The binder covered a stretch of β-strands and adjoining loops on a YtkA-like domain-containing protein from Chloroflexota. This surface combined hydrophobic side chains, charged residues and accessible backbone groups.

Target sequence: MQVDFAFICDYADASNKINALGIGFDTIMAQKAPVKHPSFFLVIQMRATIVEAGEKNFEVHLIDDDGREIVPSLKGKINIPRPPAGTENTGRIAMRYDNIEFPNFGSYSIHIVVEGHEMVRIPLRVAQAPGPVTQ

Starting binder, a 75-residue minibinder: SKINKAQEFALSLAAWRGEENLKSFKEEVKKDPLSYEEKKEILEALKKVIKNFELSEEYRKKIYKAIEEVLKELQ

Here is the predicted structure of the unmutated complex.
Amino acid sequence: MQVDFAFICDYADASNKINALGIGFDTIMAQKAPVKHPSFFLVIQMRATIVEAGEKNFEVHLIDDDGREIVPSLKGKINIPRPPAGTENTGRIAMRYDNIEFPNFGSYSIHIVVEGHEMVRIPLRVAQAPGPVTQ
Amino acid sequence: SKINKAQEFALSLAAWRGEENLKSFKEEVKKDPLSYEEKKEILEALKKVIKNFELSEEYRKKIYKAIEEVLKELQ
Repeated sequence: MQVDFAFICDYADASNKINALGIGFDTIMAQKAPVKHPSFFLVIQMRATIVEAGEKNFEVHLIDDDGREIVPSLKGKINIPRPPAGTENTGRIAMRYDNIEFPNFGSYSIHIVVEGHEMVRIPLRVAQAPGPVTQ
Repeated sequence: SKINKAQEFALSLAAWRGEENLKSFKEEVKKDPLSYEEKKEILEALKKVIKNFELSEEYRKKIYKAIEEVLKELQ
């Protein structure tokens, strides 16, 4: 099983094809921690052969640089249908993350795990913005 | 497809578990240009798909309540 692409962005939907805006999303700037971000999206396209089709254990973890989860991890099963002709199938997912609270400035990452194997690691930085200086 | 749409909703609901996510889910369903019957099919599929995810019973009940609420609002 392979990942064709994965990223975070400002907006996405995957009703048919993927529509995504702001794909270069990698940093959240704020004056103070904790930082609450209104929304962002996680997008992934996966590719599976006929022998890889079926029900797959699927996990998403959002962790800080100490490996601590800042929100409960997603754990579940997704179904990848068999291709009708013995070729490959692709699956596309767009997931919304709303009002995530980042306790501290620093480095975070999103990990996508399929059948116990990490397929994707997406870095995300939360950084302090400089305040205005009147002098 | 409607099954793919239901899985997308289930993944989003499972990713972040709070009242704000439930509110965003209902807004997204209402704004979708699909017909009532199409939305109903997606929401019925969502009831099945959400069982594939590890969620507390308390949160599952909130999801089912949100589905019922948005179905009423779509009529």

All structures and binding outcomes were computed, and none was tested by experiment. Each design was made from the best one so far, the working design, and compared with it. Edits were carried forward only when they improved predicted binding.

## Design 1: E8K+E28Y

The binder was altered by E8K+E28Y, and its predicted grip on the target loosened greatly. Glu8, in binder helix 1, had hydrogen-bonded to the backbone of target Ala14 and rested against Ala94. Glu28, in helix 2, had formed a salt bridge with target Arg96. No reliable pose emerged, and the effects of reversing one charge and removing the other could not be separated.

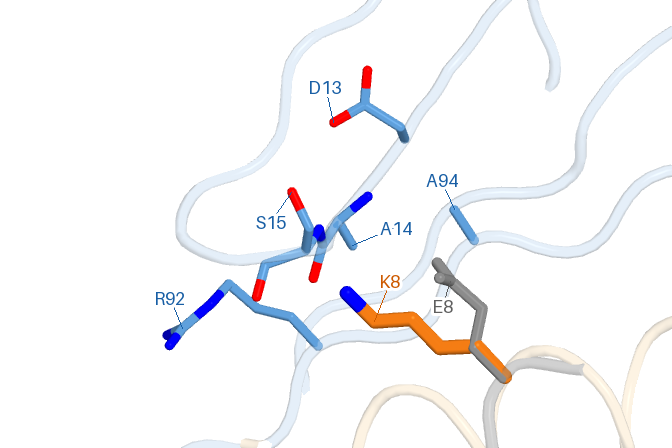
E8K laid onto the earlier pose near target Ala14 and Ala94, with the old side chain gray, the new one orange and target residues blue. The close-ups each come from a single predicted structure, whose polar contacts are dashed; the text follows the consensus of the predictions, so the two can differ.

## Design 2: E54D

The complex bearing E54D was predicted to be far looser than with the working design. Binder Glu54, in the loop after helix 3, had lain against target Lys75 and shared a backbone hydrogen bond with it. The variant could not be placed with confidence. Aspartate keeps both charge and backbone, so its shorter reach or different conformational preferences may have mattered.

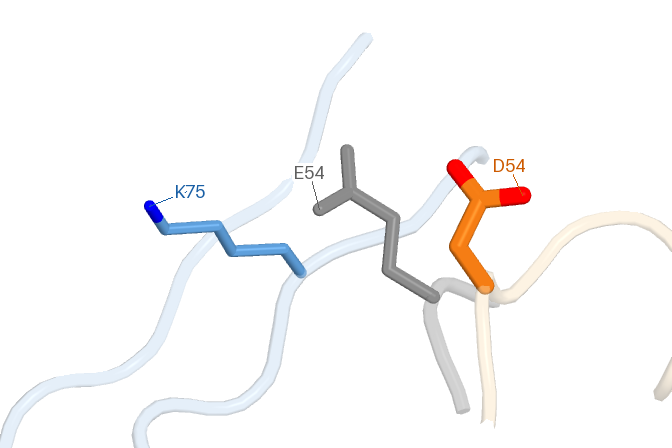
E54D laid onto the earlier pose beside target Lys75.

## Design 3: Q7K

When Q7K was applied, predicted binding went down. Gln7, in binder helix 1, had contacted target Ile78 and hydrogen-bonded to the backbone of Asn79. The variant's pose was uncertain, but a long, charged side chain plausibly suited this spot less well than a neutral amide.

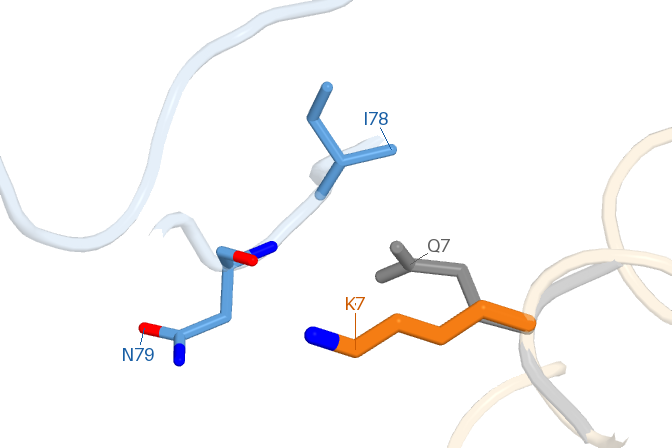
Q7K laid onto the earlier pose near target Ile78 and Asn79.

## Design 4: F53E

With F53E, predicted affinity fell steeply. The ring of binder Phe53, in the loop after helix 3, had covered target Leu74 and Gly76. No dependable complex was obtained. Glycine leaves room for a flat ring to lie against a strand, and a carboxylate would probably be costly to bury there.

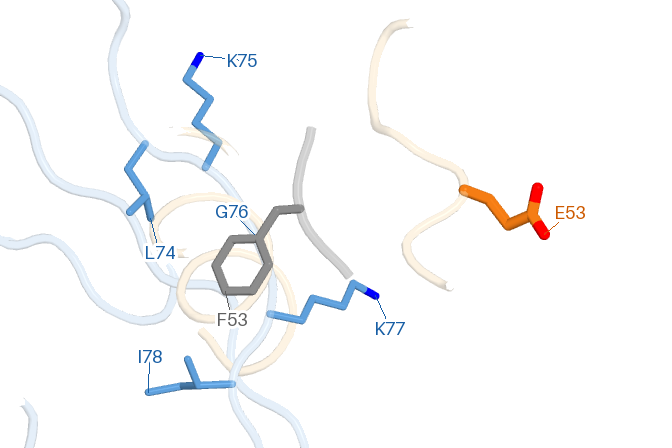
F53E laid onto the earlier pose over target Leu74 and Gly76.

## Design 5: E20M

E20M greatly loosened the binder's modelled grip. Glu20, in binder helix 2, had touched target Asn99, and the methionine variant had no well-defined pose. The edit traded a charged side chain for a hydrophobic one, but this modest contact did not explain so large a loss.

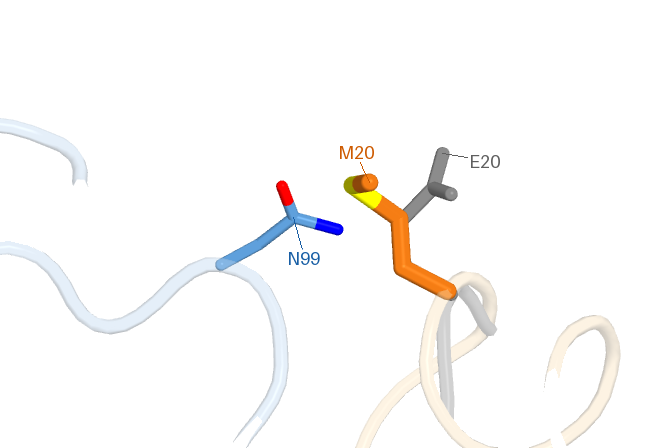
E20M laid onto the earlier pose beside target Asn99.

## Design 6: E8Q

The complex bearing E8Q was likely much looser than with the working design. Glutamine matches glutamate in length and could in principle have kept the hydrogen bond to the backbone of target Ala14. Yet no reliable pose was found, so removing the charge at binder position 8 was no advantage in itself.

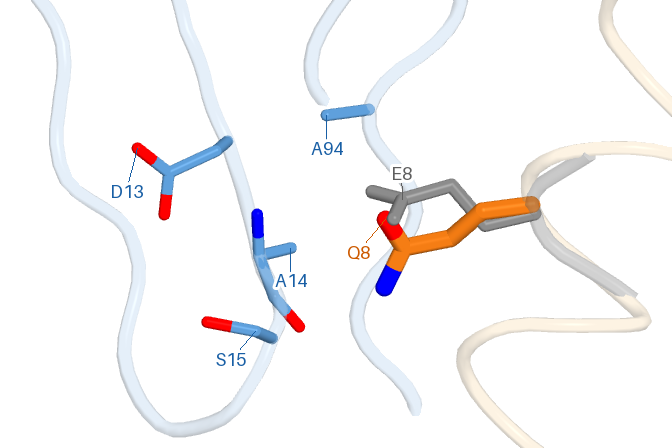
E8Q laid onto the earlier pose near target Ala14 and Ala94.

## Design 7: E8N

When E8N was applied, predicted binding went up sharply. Binder Asn8 kept the hydrogen bond to the backbone of target Ala14, added one to the backbone of Ala94 and made contact with Ile93. Binder Asn4 also gained bonds to the backbones of target Ala14 and Arg92. Given the glutamine result, the shorter side chain probably mattered, letting helix 1 settle against the strand. E8N entered the working design.

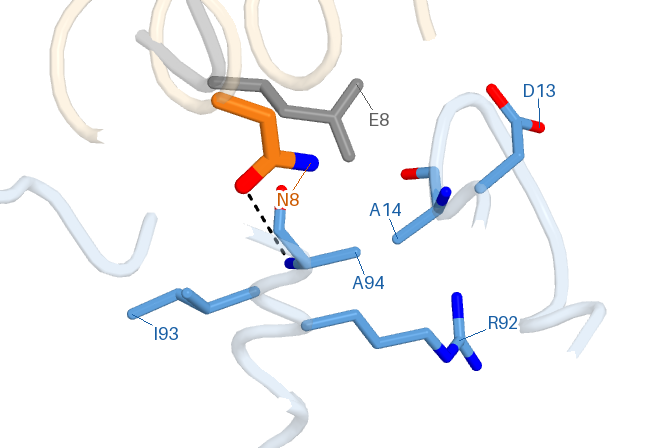
E8N with target Ala14, Ile93 and Ala94.

## Design 8: Q7R

With Q7R, computed affinity fell markedly. Binder Arg7 bonded to the backbone of target Arg92, giving up the glutamine's contacts with Ile78 and Asn79. Binder Asn4 lost its bonds to target Ala14 and Arg92, and binder Lys5 lost a salt bridge to target Asp13. As with lysine, a long cation seemed to fit poorly, here disturbing its neighbours too.

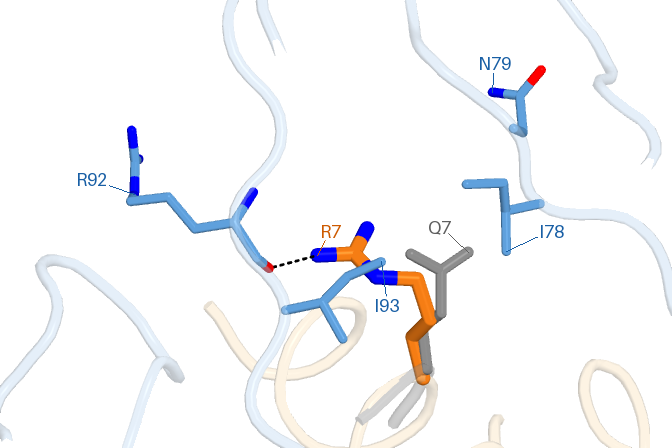
Q7R among target Ile78, Asn79 and Arg92.

## Design 9: N4W+N52E

The binder was altered by N4W+N52E, which loosened its predicted grip. In helix 1, Trp4 exchanged the asparagine's bonds to target backbone for contact with Ile80, Pro81, Gly91 and Ile93, while binder Ser1 and Lys5 lost their hold on target Ser15 and Asp13. In helix 3, Glu52 kept the backbone pairing with target Lys77 but brought a negative charge close to target Glu55. Either the lost polar contacts or the repulsion could have been responsible.

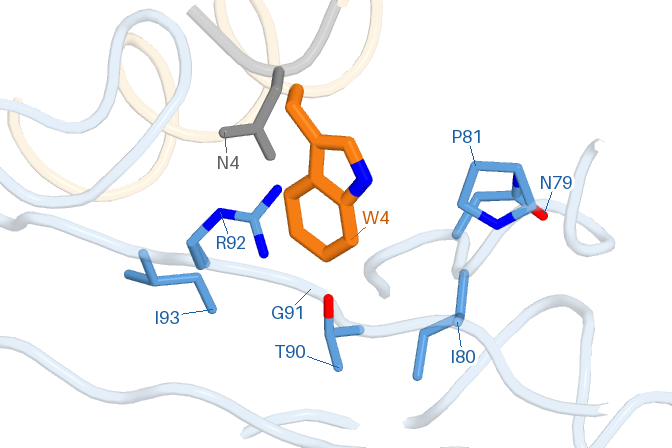
N4W with target Ile80, Pro81, Gly91 and Ile93.

## Design 10: L11V+S12N

The complex bearing L11V+S12N, both in helix 1, was likely tighter than with the working design. Binder Val11 still met target Leu74, Ile93 and Met95, although it no longer reached Phe58 or Ile78. Binder Asn12 kept the serine's hydrogen bond to the backbone of target Arg96 and added one to Ala94, as suits an amide that can both donate and accept. Binder Asn8 exchanged its bond to target Ala14 for one to Arg92, and Trp16 gained a bond to target Arg96, all through target backbone. Neither edit was tested alone, and both were carried forward.

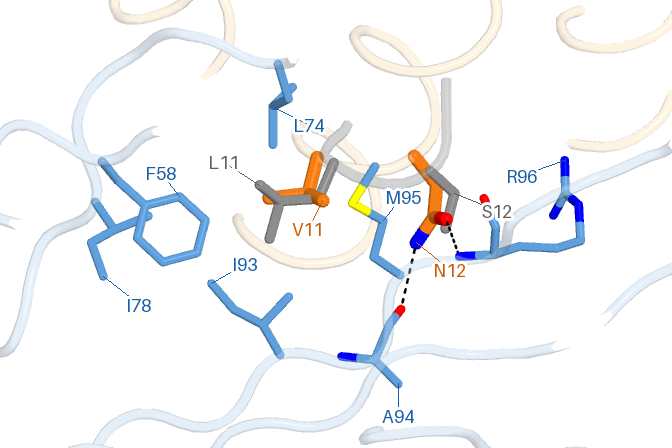
L11V+S12N with target Leu74, Ile93, Ala94, Met95 and Arg96.

## Design 11: I3W

When I3W was applied, predicted binding stayed essentially flat. Ile3, near the start of binder helix 1, had only grazed target Asn79 and Pro81, whereas tryptophan lay against both and against Ile80. Extra contact at this apparently peripheral site brought no clear benefit, and Ile3 was retained.

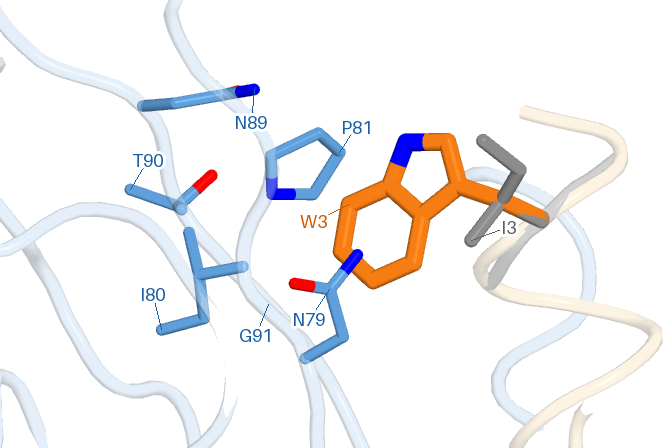
I3W beside target Asn79, Ile80 and Pro81.

## Design 12: N4E+E54M

With N4E+E54M, modelled affinity fell, and the binder adopted a different pose. Binder Glu4 lost the asparagine's bonds to target Ala14 and Arg92 and merely brushed Lys75. Binder Met54 left target Lys75 for a patch including Tyr11, Phe41 and Ala94, pairing with the backbones of Ala14 and Ala94. These new contacts evidently did not compensate, and neither edit could be singled out.

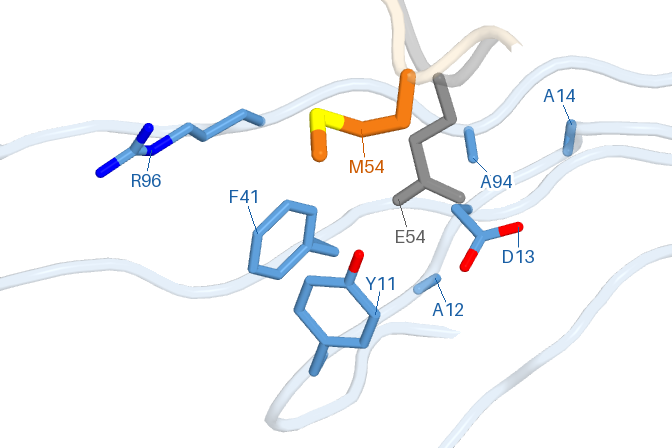
E54M near target Tyr11, Ala14, Phe41 and Ala94, with the old binder laid onto the new pose.

## Design 13: N12K+W16F

N12K+W16F greatly loosened the predicted grip. Binder Lys12 lost the bonds to the backbones of target Ala94 and Arg96. In the loop after helix 1, Trp16 had bonded to the backbone of target Arg96 and contacted Arg96, Tyr97 and Ile100, whereas Phe16, which lacks the indole NH, met only Asp98. Binder Val11 also parted from target Leu74. Either edit may have unseated the helix.

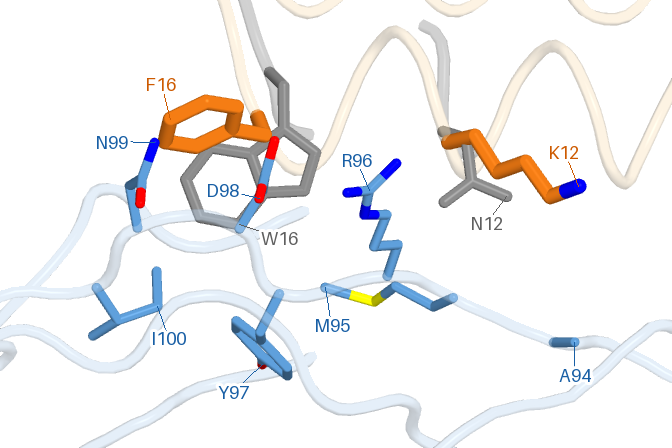
N12K+W16F along the target from Ala94 to Ile100.

## Design 14: N12P

The complex bearing N12P was predicted to be far looser than with the working design. Binder Pro12 scarcely reached target Ala94 and Met95 and made none of the asparagine's hydrogen bonds. Binder Asn4 and Asn8 also lost their bonds to the same target strand. Proline has no polar side chain and tends to distort helices, which could explain why the damage spread.

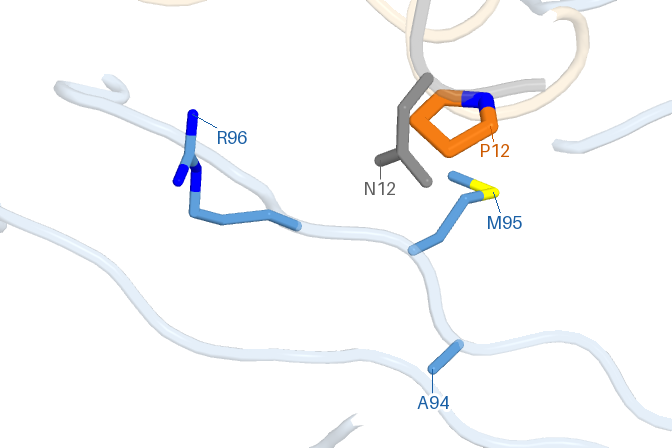
N12P beside target Ala94, Met95 and Arg96.

## Design 15: Q7N+N8I

When Q7N+N8I was applied, expected binding stayed about level. Binder Asn7 reproduced the glutamine's contacts with target Ile78 and Asn79. Binder Ile8 replaced hydrogen bonds to target backbone with nonpolar contact against Ala14, Arg92 and Ile93, and binder Val11 reached target Phe58. A compact side chain may therefore have mattered more at position 8 than hydrogen bonding, although the paired edit left this uncertain. Neither edit was kept.

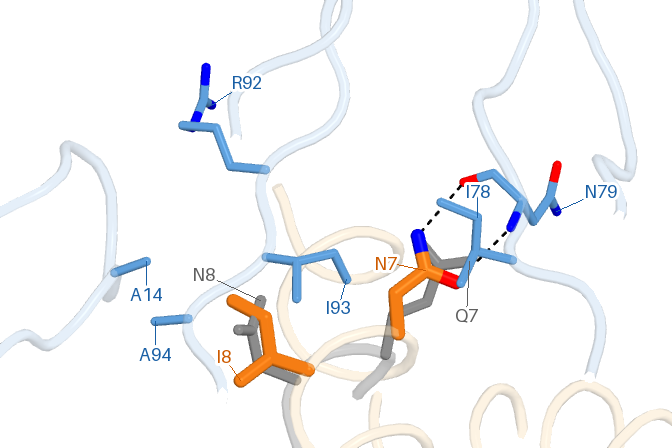
Q7N+N8I with target Ala14, Ile78, Asn79, Arg92 and Ile93.

## Design 16: F53R

With F53R, predicted affinity fell heavily, and the complex could not be modelled with confidence. Arginine, like glutamate before it, replaced the binder ring that had covered target Leu74 and Gly76. Losses with both charges suggested that this patch needed a nonpolar partner.

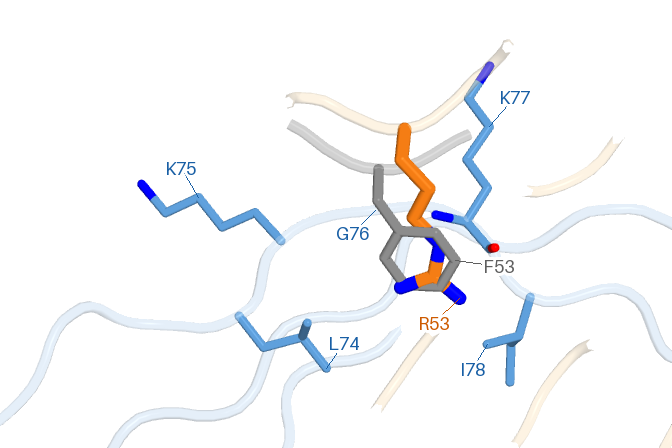
F53R laid onto the earlier pose over target Leu74 and Gly76.

## Design 17: W16P

The binder was altered by W16P, and its predicted grip tightened. Binder Pro16 gave up the tryptophan's contacts with target Arg96 and Ile100, kept Tyr97 and reached Val71. Binder Ala14 gained contact with target Leu74, while binder Arg17 bonded to the backbone of target Asp98 and touched Asn99. Sitting in a loop, the small, rigid proline may have steadied the turn and let its neighbours approach. W16P was kept.

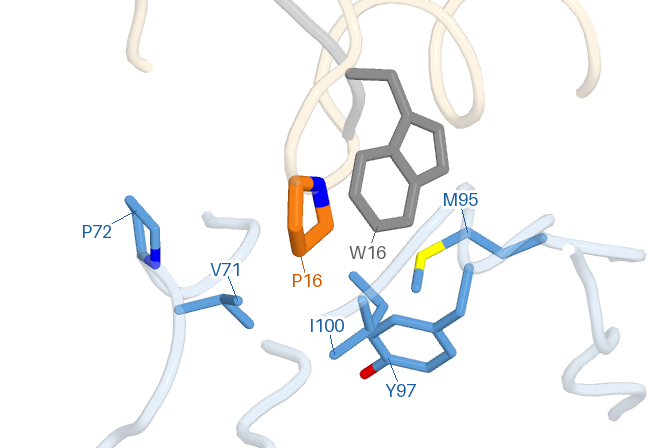
W16P near target Val71, Tyr97 and Ile100, with the old binder laid onto the new pose.

## What the predictions favored

The best design carried E8N+L11V+S12N+W16P. It had a confidently modelled interface and was predicted to bind far better than the starting binder.

Final binder: SKINKAQNFAVNLAAPRGEENLKSFKEEVKKDPLSYEEKKEILEALKKVIKNFELSEEYRKKIYKAIEEVLKELQ

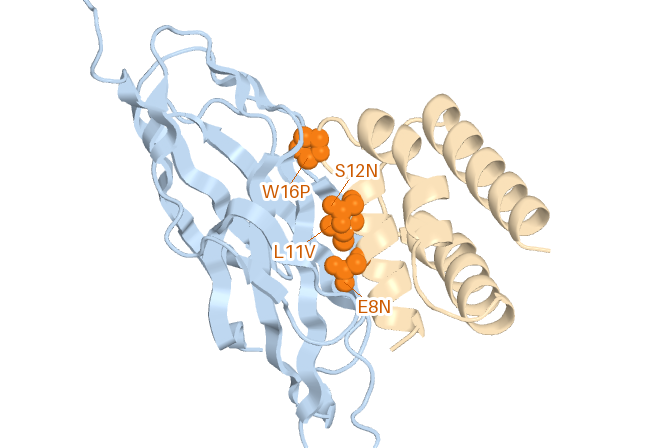
The final complex, with the target pale blue, the binder pale orange and side chains that differ from the start as orange spheres.

The predictions favored a binder whose first helix presented neutral amides to the target's backbone: Asn4 to Ala14, Gln7 to Asn79, Asn8 to Arg92 and Ala94, and Asn12 to Ala94 and Arg96. In one paired edit, asparagine at position 7 and isoleucine at position 8 served about equally well. Nonpolar side chains completed the core, with binder Val11 against target Leu74, Ile93 and Met95, Pro16 against Val71 and Tyr97, and Phe53 over Leu74 and Gly76. Binder Asn52 and Glu54 paired with the backbones of target Lys77 and Lys75.

The predictions disfavored long cations at binder position 7, glutamine at 8, proline at 12, either charge at 53, aspartate at 54 and methionine at 20. Replacing Asn4 or Glu28, or placing lysine at 8 or 12, phenylalanine at 16, glutamate at 52 or methionine at 54, fared poorly too, though these were tried only in pairs. Overall, compact side chains that fitted closely against the target's strands were favored, and added bulk brought no predicted gain.